Biochemist: The target is glycine cleavage system protein H from unclassified Thermoplasmata.

Target sequence: MTIIEGYNFPEDLYYHKDHAWAKIESDGNIRAGINDFYLKSADEITYIDLPFEDDEVIQGETCARIQSSKWIGKFVSPISGVIIKANLDLELNSTILNKSPYDKGWIIIIKPSNLKQELKNLFKVDNLRPWLKKEIEKAEKNKK

Starting nanobody sequence: EVQLVESGGGLVQAGGSLRLSCVASGISVDENTLAWYRQPPGNERDWVATIVVDVLFYADSVKGRFTVSRDNAKNTLYLQMNSLEPEDTATYYCWDLQNDIWGQGTLVTVSS

This is the structural model for those sequences.
Amino acid sequence: MTIIEGYNFPEDLYYHKDHAWAKIESDGNIRAGINDFYLKSADEITYIDLPFEDDEVIQGETCARIQSSKWIGKFVSPISGVIIKANLDLELNSTILNKSPYDKGWIIIIKPSNLKQELKNLFKVDNLRPWLKKEIEKAEKNKK
Amino acid sequence: EVQLVESGGGLVQAGGSLRLSCVASGISVDENTLAWYRQPPGNERDWVATIVVDVLFYADSVKGRFTVSRDNAKNTLYLQMNSLEPEDTATYYCWDLQNDIWGQGTLVTVSS
Repeated sequence: MTIIEGYNFPEDLYYHKDHAWAKIESDGNIRAGINDFYLKSADEITYIDLPFEDDEVIQGETCARIQSSKWIGKFVSPISGVIIKANLDLELNSTILNKSPYDKGWIIIIKPSNLKQELKNLFKVDNLRPWLKKEIEKAEKNKK
Repeated sequence: EVQLVESGGGLVQAGGSLRLSCVASGISVDENTLAWYRQPPGNERDWVATIVVDVLFYADSVKGRFTVSRDNAKNTLYLQMNSLEPEDTATYYCWDLQNDIWGQGTLVTVSS
């Protein structure tokens, strides 16, 4: 795992500017969740309103709402397609998101519809640092 | 109409090499997610490798011995198989995951 500005960003993932991550899986589907920075900023996640299987999602559009001890946030889909699975364990225990954001804390699995083009809109670890610095600056200003 | 046609199978001695081809029509090999599967005689199909855009995945049993590549101009996916073992004996299939289309398969027999 790779630590950037104090946050964990695995090298094998793609990152959306609204804090979703995407993992390309060996079956061609996309696993998605929320990155470490967002979850540490939110503190404990107390609730997530999961989307349904067969829902269509569009890259960058909200597909779930989340509630933390600090605020109400959103989960955007990092990739367009059709949801083939939602992680029902998060309904039973939403703090899995905090404890295991990149493993057990996955939110949806997507059958992608436009993957090659949409990957161009995502970051990898080698180019996300300028974006992450801006996000950290925003979060520090909001504390003041 | 999407079609996949495998070729390049045959009889080879253990330790040898073969290159399989999967010629696609109706899709582009650089746009679709494609996979190689194999079915040993009397057994279920086993996953061998997947290519998603430019990301490659291999089953543990073939890592370091098999390599997936493609030639976009020929619209062809390849499976280079090196250091073949008798356990690699199978019918090899190309699969388009997005359209759920399989090729007819090509038989590889590895003799000891």

Structural biologist: Every structure and every effect on binding here is a computed prediction, not a measurement.

Biochemist: Numbering sequentially along each chain, the first variant changes the nanobody's Thr33 to Val and Phe57 to Lys. Thr33 in CDR1 grazes target Gly28, and Phe57 in CDR2 lies against target Ile24, Glu25 and Ser26. Good or bad for binding?

Structural biologist: Bad, by prediction, so the starting design remains the parent sequence. Val33 rests on Gly28, while Lys57 hydrogen-bonds to the Ile24 backbone and stays against Ile24 and Glu25, but leaves Ser26. Losing the aromatic ring may outweigh the new bond, though either replacement could be responsible.

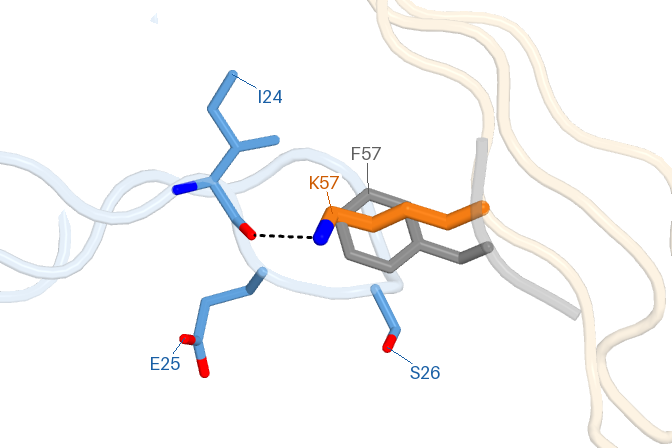
Phe57 to Lys beside target Ile24, Glu25 and Ser26, with the old side chain gray, the new one orange and target residues blue. These views use one predicted model apiece and draw its polar contacts as dashes; a bond that most other predictions lack is treated as absent in the text.

Biochemist: Leu97 in CDR3 sits against target Asp27. Is the Leu97 to Asp variant predicted to bind more strongly?

Structural biologist: No, it appears to bind more weakly and is dropped. Asp97 only brushes target Asp27 and Lys111, and the nanobody's Trp47 and Thr50 lose hold of target Ser26. A carboxylate next to Asp27 is probably repelled.

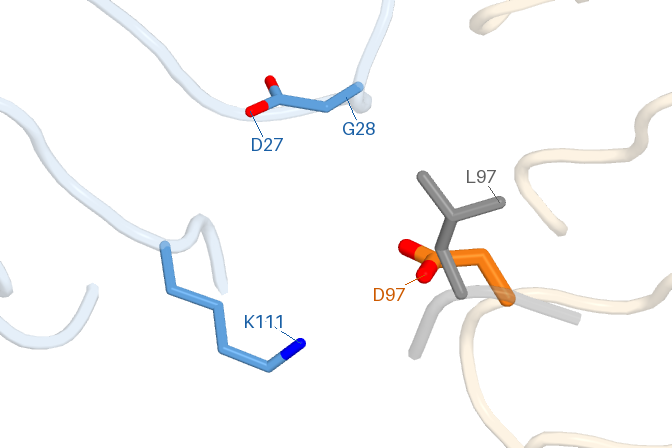
Leu97 to Asp near target Asp27, Gly28 and Lys111.

Biochemist: Take Glu31 to Asp, Phe57 to His and Leu97 to Lys. Glu31 forms a salt bridge with target Lys116, and the others cover the target's stretch from Ile24 to Asp27. Is this a stronger binder than the parent sequence?

Structural biologist: No, it is predicted to be far weaker. It cannot be placed reliably on the target, so there are no contacts to explain the loss.

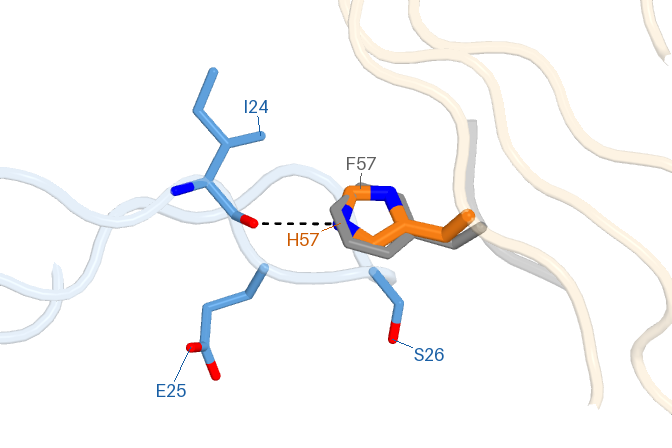
Phe57 to His with target Ile24, Glu25 and Ser26.

Biochemist: Trp95 has no consistent contact with the target, while Leu97 meets target Asp27. Do Trp95 to Glu and Leu97 to Ile do anything to binding at all?

Structural biologist: Yes, they strengthen predicted binding, and this becomes the parent sequence. Glu95 makes no lasting contact either, and Ile97 only skims target Ser26 and Asp27. The contacts do not explain the gain or show which replacement matters.

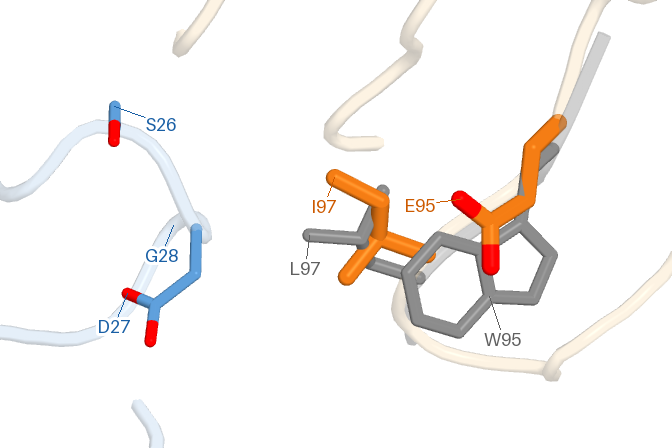
Leu97 to Ile and Trp95 to Glu, with target Ser26, Asp27 and Gly28.

Biochemist: Next are Asp30 to Ser, Val52 to Arg and Gln98 to Asp. Asp30 pairs with target Lys116, Val52 nestles against target Ile24 and Gly28, and Gln98 grazes target Lys111 and Pro112. Good or bad?

Structural biologist: Very bad in the prediction, with no dependable bound arrangement. Removing a salt bridge and putting a long, charged arginine in valine's nonpolar niche could both contribute.

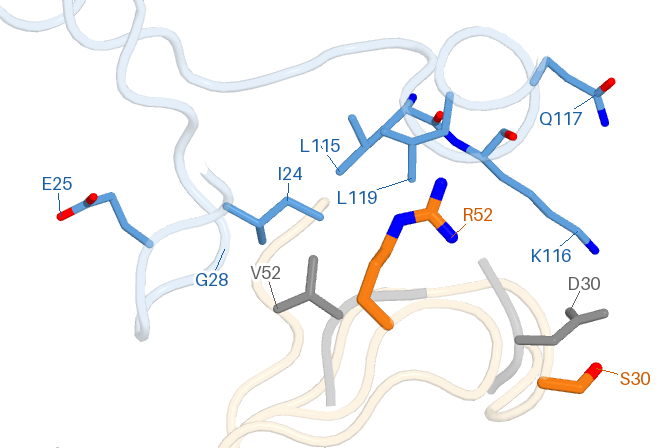
Val52 to Arg and Asp30 to Ser, with target residues including Ile24, Gly28, Leu115 and Lys116.

Biochemist: In the current parent sequence, Glu31 no longer holds the target steadily. Is the Glu31 to Gly variant predicted to bind more strongly?

Structural biologist: No, it appears comparable, and the parent sequence stays. Gly31 also lacks a steady contact, while neighboring Asp30 settles against target Lys116. The glutamate seems dispensable here.

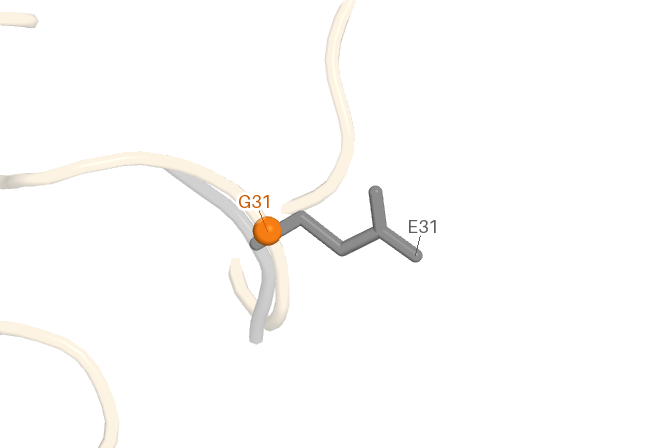
Glu31 to Gly, with no target residue near enough to draw.

Biochemist: Thr50 touches target Ser26 and hydrogen-bonds to its backbone, and Phe57 covers target Ile24 through Ser26. With Thr50 to Ile and Phe57 to Gly, is the variant a stronger binder than the parent sequence?

Structural biologist: No, it is computed to be much weaker, and its position on the target is uncertain. Isoleucine has no hydroxyl for that bond and glycine has no side chain to pack, so either loss might be the cause.

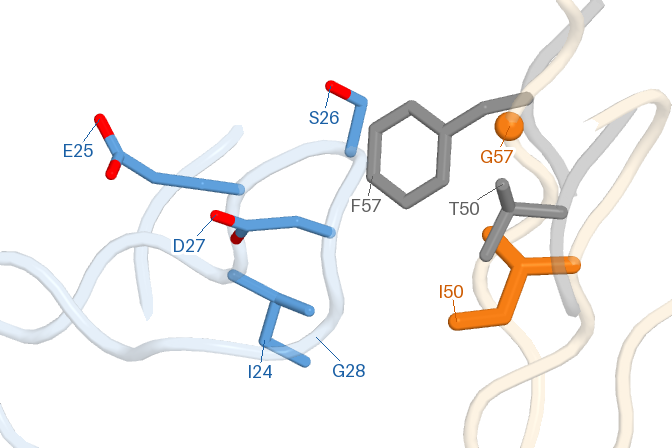
Thr50 to Ile and Phe57 to Gly along target Ile24 through Gly28.

Biochemist: Do Thr33 to Leu and Phe57 to Val affect binding at all? Thr33 just reaches target Gly28, and Phe57 still spans target Ile24 through Ser26.

Structural biologist: Yes, they greatly weaken predicted binding, leaving no trustworthy picture of the complex. Valine may be too short to stand in for the ring, and leucine could crowd the target's loop.

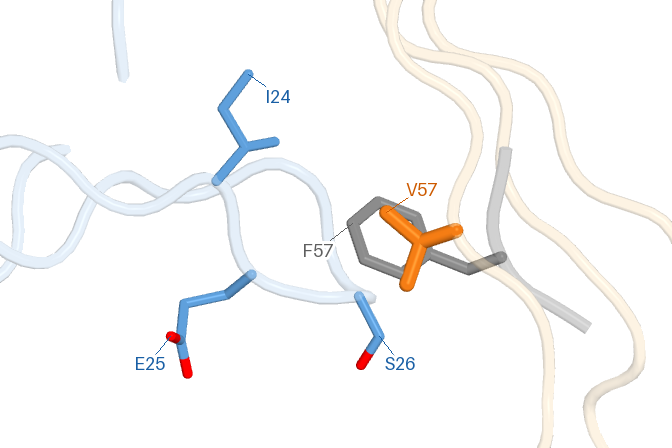
Phe57 to Val beside target Ile24, Glu25 and Ser26.

Biochemist: Now Glu31 to Gly, Thr50 to Ser and Leu56 to Thr. Of these, only Thr50 steadily engages the target, at Ser26. Good or bad for binding?

Structural biologist: Good, as modelled, and all three enter the parent sequence. Ser50 keeps the backbone hydrogen bond without threonine's packing. Asp30 leans on target Lys116, and Gln98 gains hydrogen bonds to target Asn29 and, through its own backbone, target Lys111. Gly31 alone looks neutral, which points toward Ser50, Thr56 or the combination. Perhaps the smaller serine lets the nanobody seat differently.

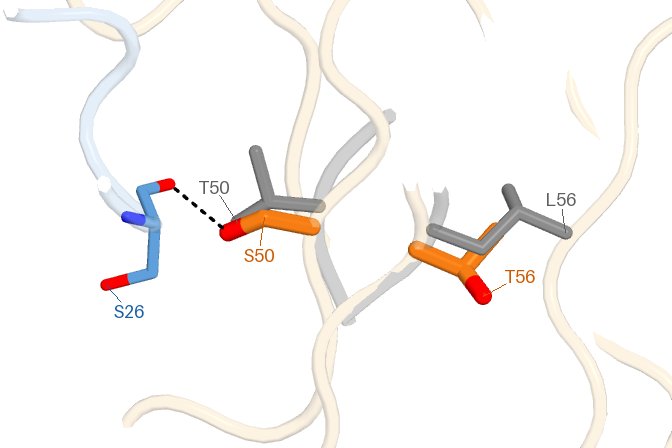
Thr50 to Ser and Leu56 to Thr, with target Ser26.

Biochemist: Consider Ser50 to Asn, Val52 to Pro and Phe57 to Glu, whose present side chains together hold target Ile24, Glu25, Ser26 and Gly28. Is this variant predicted to bind more strongly?

Structural biologist: No, it appears to bind far more weakly, and no convincing complex emerges. Proline might distort CDR2, and glutamate would bring negative charge near Glu25, but the effects cannot be separated.

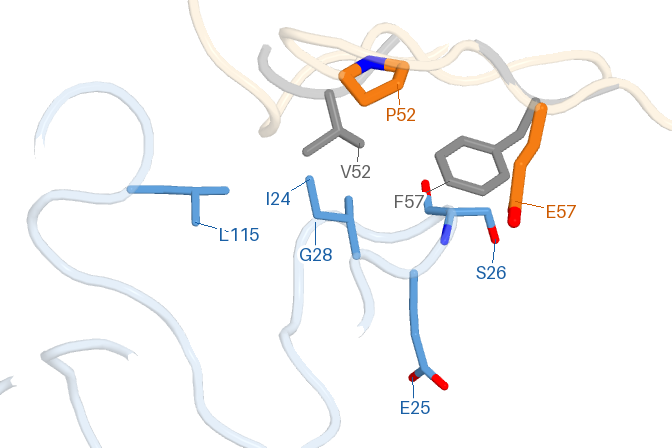
Val52 to Pro and Phe57 to Glu, overlaid on the parent sequence's pose, with target Ile24, Glu25, Ser26, Gly28 and Leu115.

Biochemist: Asp30 has its salt bridge to target Lys116, Val53 lies against the target's helical Leu115, Lys116 and Leu119, and Ile97 now rests on target Asp27. Do Asp30 to Gln, Val53 to Tyr and Ile97 to Asn make a stronger binder than the parent sequence?

Structural biologist: No, a much weaker one by prediction. Gln30 still meets Lys116, with a hydrogen bond in place of the salt bridge. Tyr53 loses Leu115, Asn97 hardly reaches Asp27, and Gln98 lets go of target Asn29 and Lys111. Lost charge pairing and a poorer nonpolar fit probably add up.

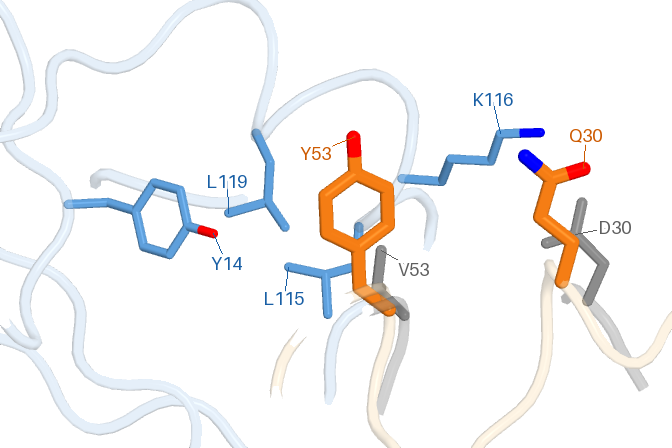
Val53 to Tyr and Asp30 to Gln, with target Tyr14, Leu115, Lys116 and Leu119.

Biochemist: Ser50 bonds to target Ser26, Ile97 contacts target Asp27, and Asp100 has no regular partner. Do Ser50 to Thr, Ile97 to Leu and Asp100 to Asn do anything to binding?

Structural biologist: Yes, they are predicted to weaken it. Thr50 keeps the bond and presses on Ser26, but Leu97 only grazes Asp27, Thr33 leaves target Gly28, and Gln98 loses its hydrogen bonds. Those bonds appear with Ser50 and vanish here, which suggests serine helps, although neither comparison isolates it.

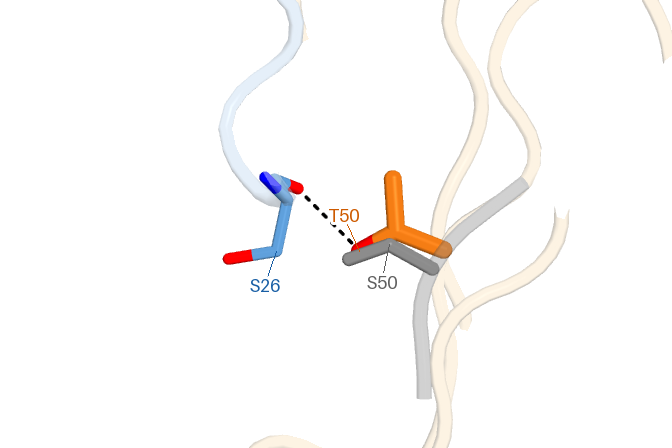
Ser50 to Thr next to target Ser26.

Biochemist: What about Ile97 to Tyr alone, where isoleucine lies against target Asp27? Good or bad?

Structural biologist: Good, according to the prediction, and Tyr97 joins the parent sequence. It lies across target Gly28, Asn29 and Lys111 and hydrogen-bonds to Asn29, while Asp100 gains a salt bridge with Lys111. The long, hydroxyl-tipped ring and the new charge pair apparently outweigh the loss of Gln98's hydrogen bonds and Asp30's packing.

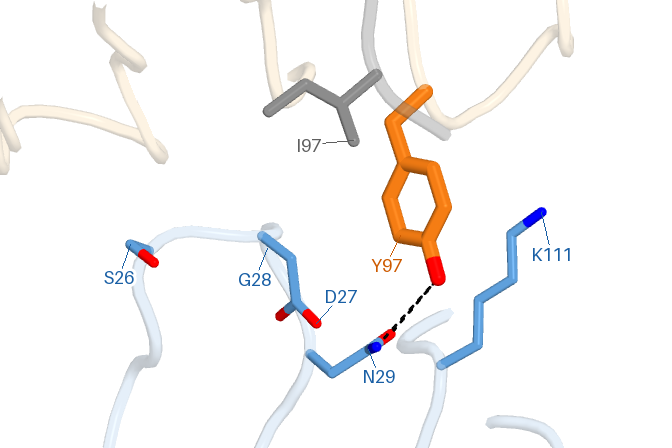
Ile97 to Tyr with target Ser26 through Asn29 and Lys111.

Biochemist: Phe57 still covers target Ile24, Glu25 and Ser26. Is the Phe57 to Tyr variant predicted to bind more strongly?

Structural biologist: No, it appears to bind far more weakly, so Phe57 stays. Tyr57 keeps Ser26 but loses Ile24 and Glu25. The only addition is a hydroxyl, which may not fit, or may be costly to bury, where the ring normally lies.

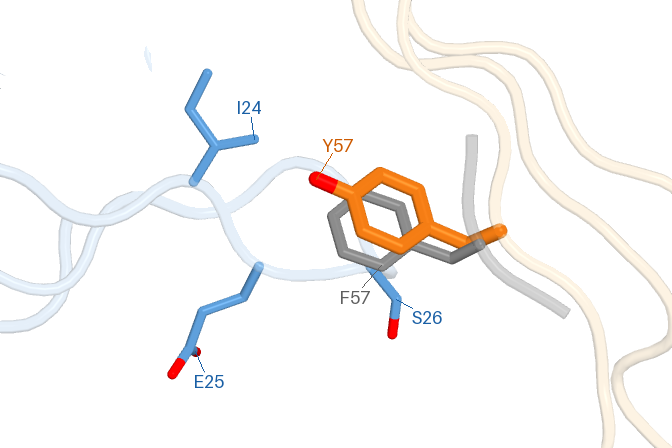
Phe57 to Tyr beside target Ile24, Glu25 and Ser26.

Biochemist: Tyr97 engages target Gly28, Asn29 and Lys111. Is the Tyr97 to Val variant a stronger binder than the parent sequence?

Structural biologist: No, it is modelled as weaker. Val97 makes only glancing contact with target Asp27, and Asp100 loses its salt bridge to Lys111. Valine presumably lacks the reach, and it has no hydroxyl to offer Asn29.

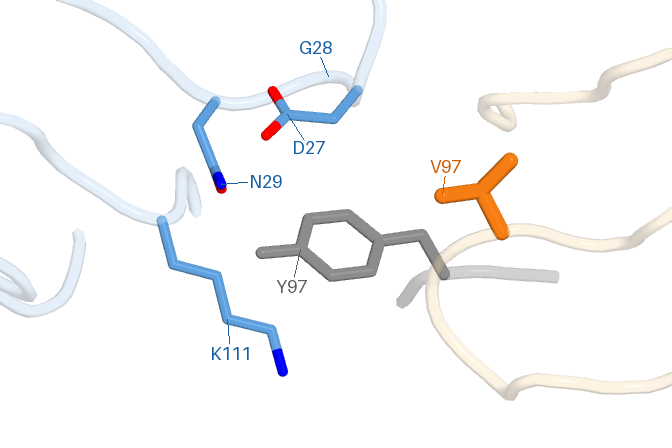
Tyr97 to Val with target Asp27, Gly28, Asn29 and Lys111.

Biochemist: Ser50 bonds to the backbone of target Ser26, and Val53 now touches target Leu115 and Lys116. Do Ser50 to Arg and Val53 to Leu change binding at all?

Structural biologist: Yes, they sharply weaken it in the prediction. Arg50 keeps the backbone bond and reaches target Asp27, and Leu53 adds target Leu119. However, Thr33 and Val52 come away from target Gly28, and Trp47 from Ser26. The larger side chains may prop the nanobody off the loop.

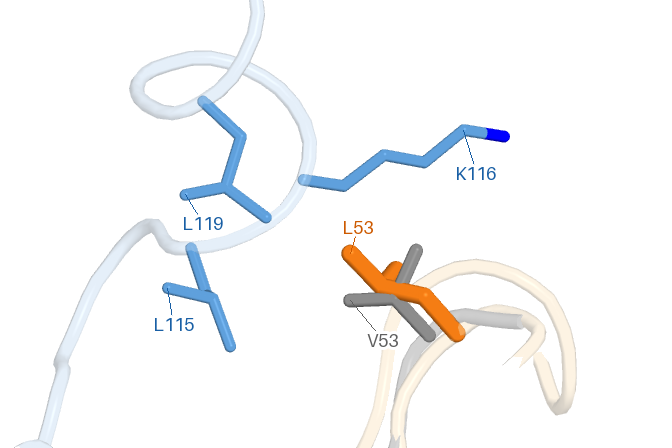
Val53 to Leu with target Leu115, Lys116 and Leu119.

Biochemist: Which design is best overall?

Structural biologist: The one carrying Glu31 to Gly, Thr50 to Ser, Leu56 to Thr, Trp95 to Glu and Leu97 to Tyr. It is predicted to bind far better than the start, with a confidently modelled interface.

Final sequence: EVQLVESGGGLVQAGGSLRLSCVASGISVDGNTLAWYRQPPGNERDWVASIVVDVTFYADSVKGRFTVSRDNAKNTLYLQMNSLEPEDTATYYCEDYQNDIWGQGTLVTVSS

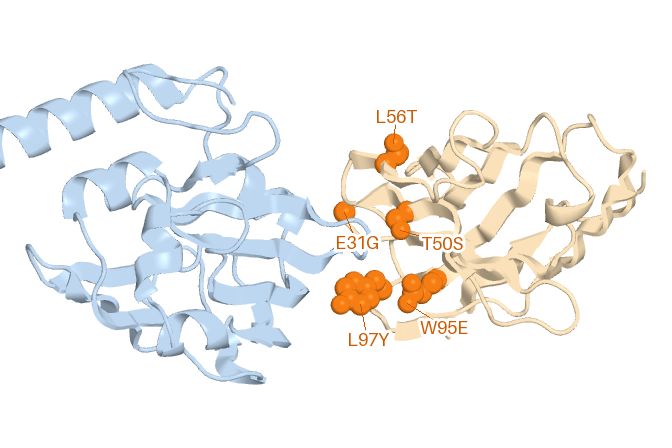
The whole final complex, with the target pale blue, the nanobody pale orange and side chains that differ from the start as orange spheres.

Biochemist: So what does this target want from a binder?

Structural biologist: The predictions favor a close fit around the target's Ile24 to Asn29 stretch. Phenylalanine suits nanobody position 57: every variant replacing it fares worse, though only tyrosine is tested alone. A small hydrogen-bonding residue at 50 meets the Ser26 backbone, with framework Trp47 alongside, and compact Thr33 and Val52 sit against Gly28. Tyrosine at 97 reaches target Asn29 and Lys111.

Around that core, they favor valine at 53 against the target's helix, and aspartates at 30 and 100 to pair with target Lys116 and Lys111. They argue against aspartate at 97, near target Asp27, and against trading that tyrosine for valine. Bulky side chains at 50, 52 and 53 also look best avoided, although that evidence comes only from combined replacements.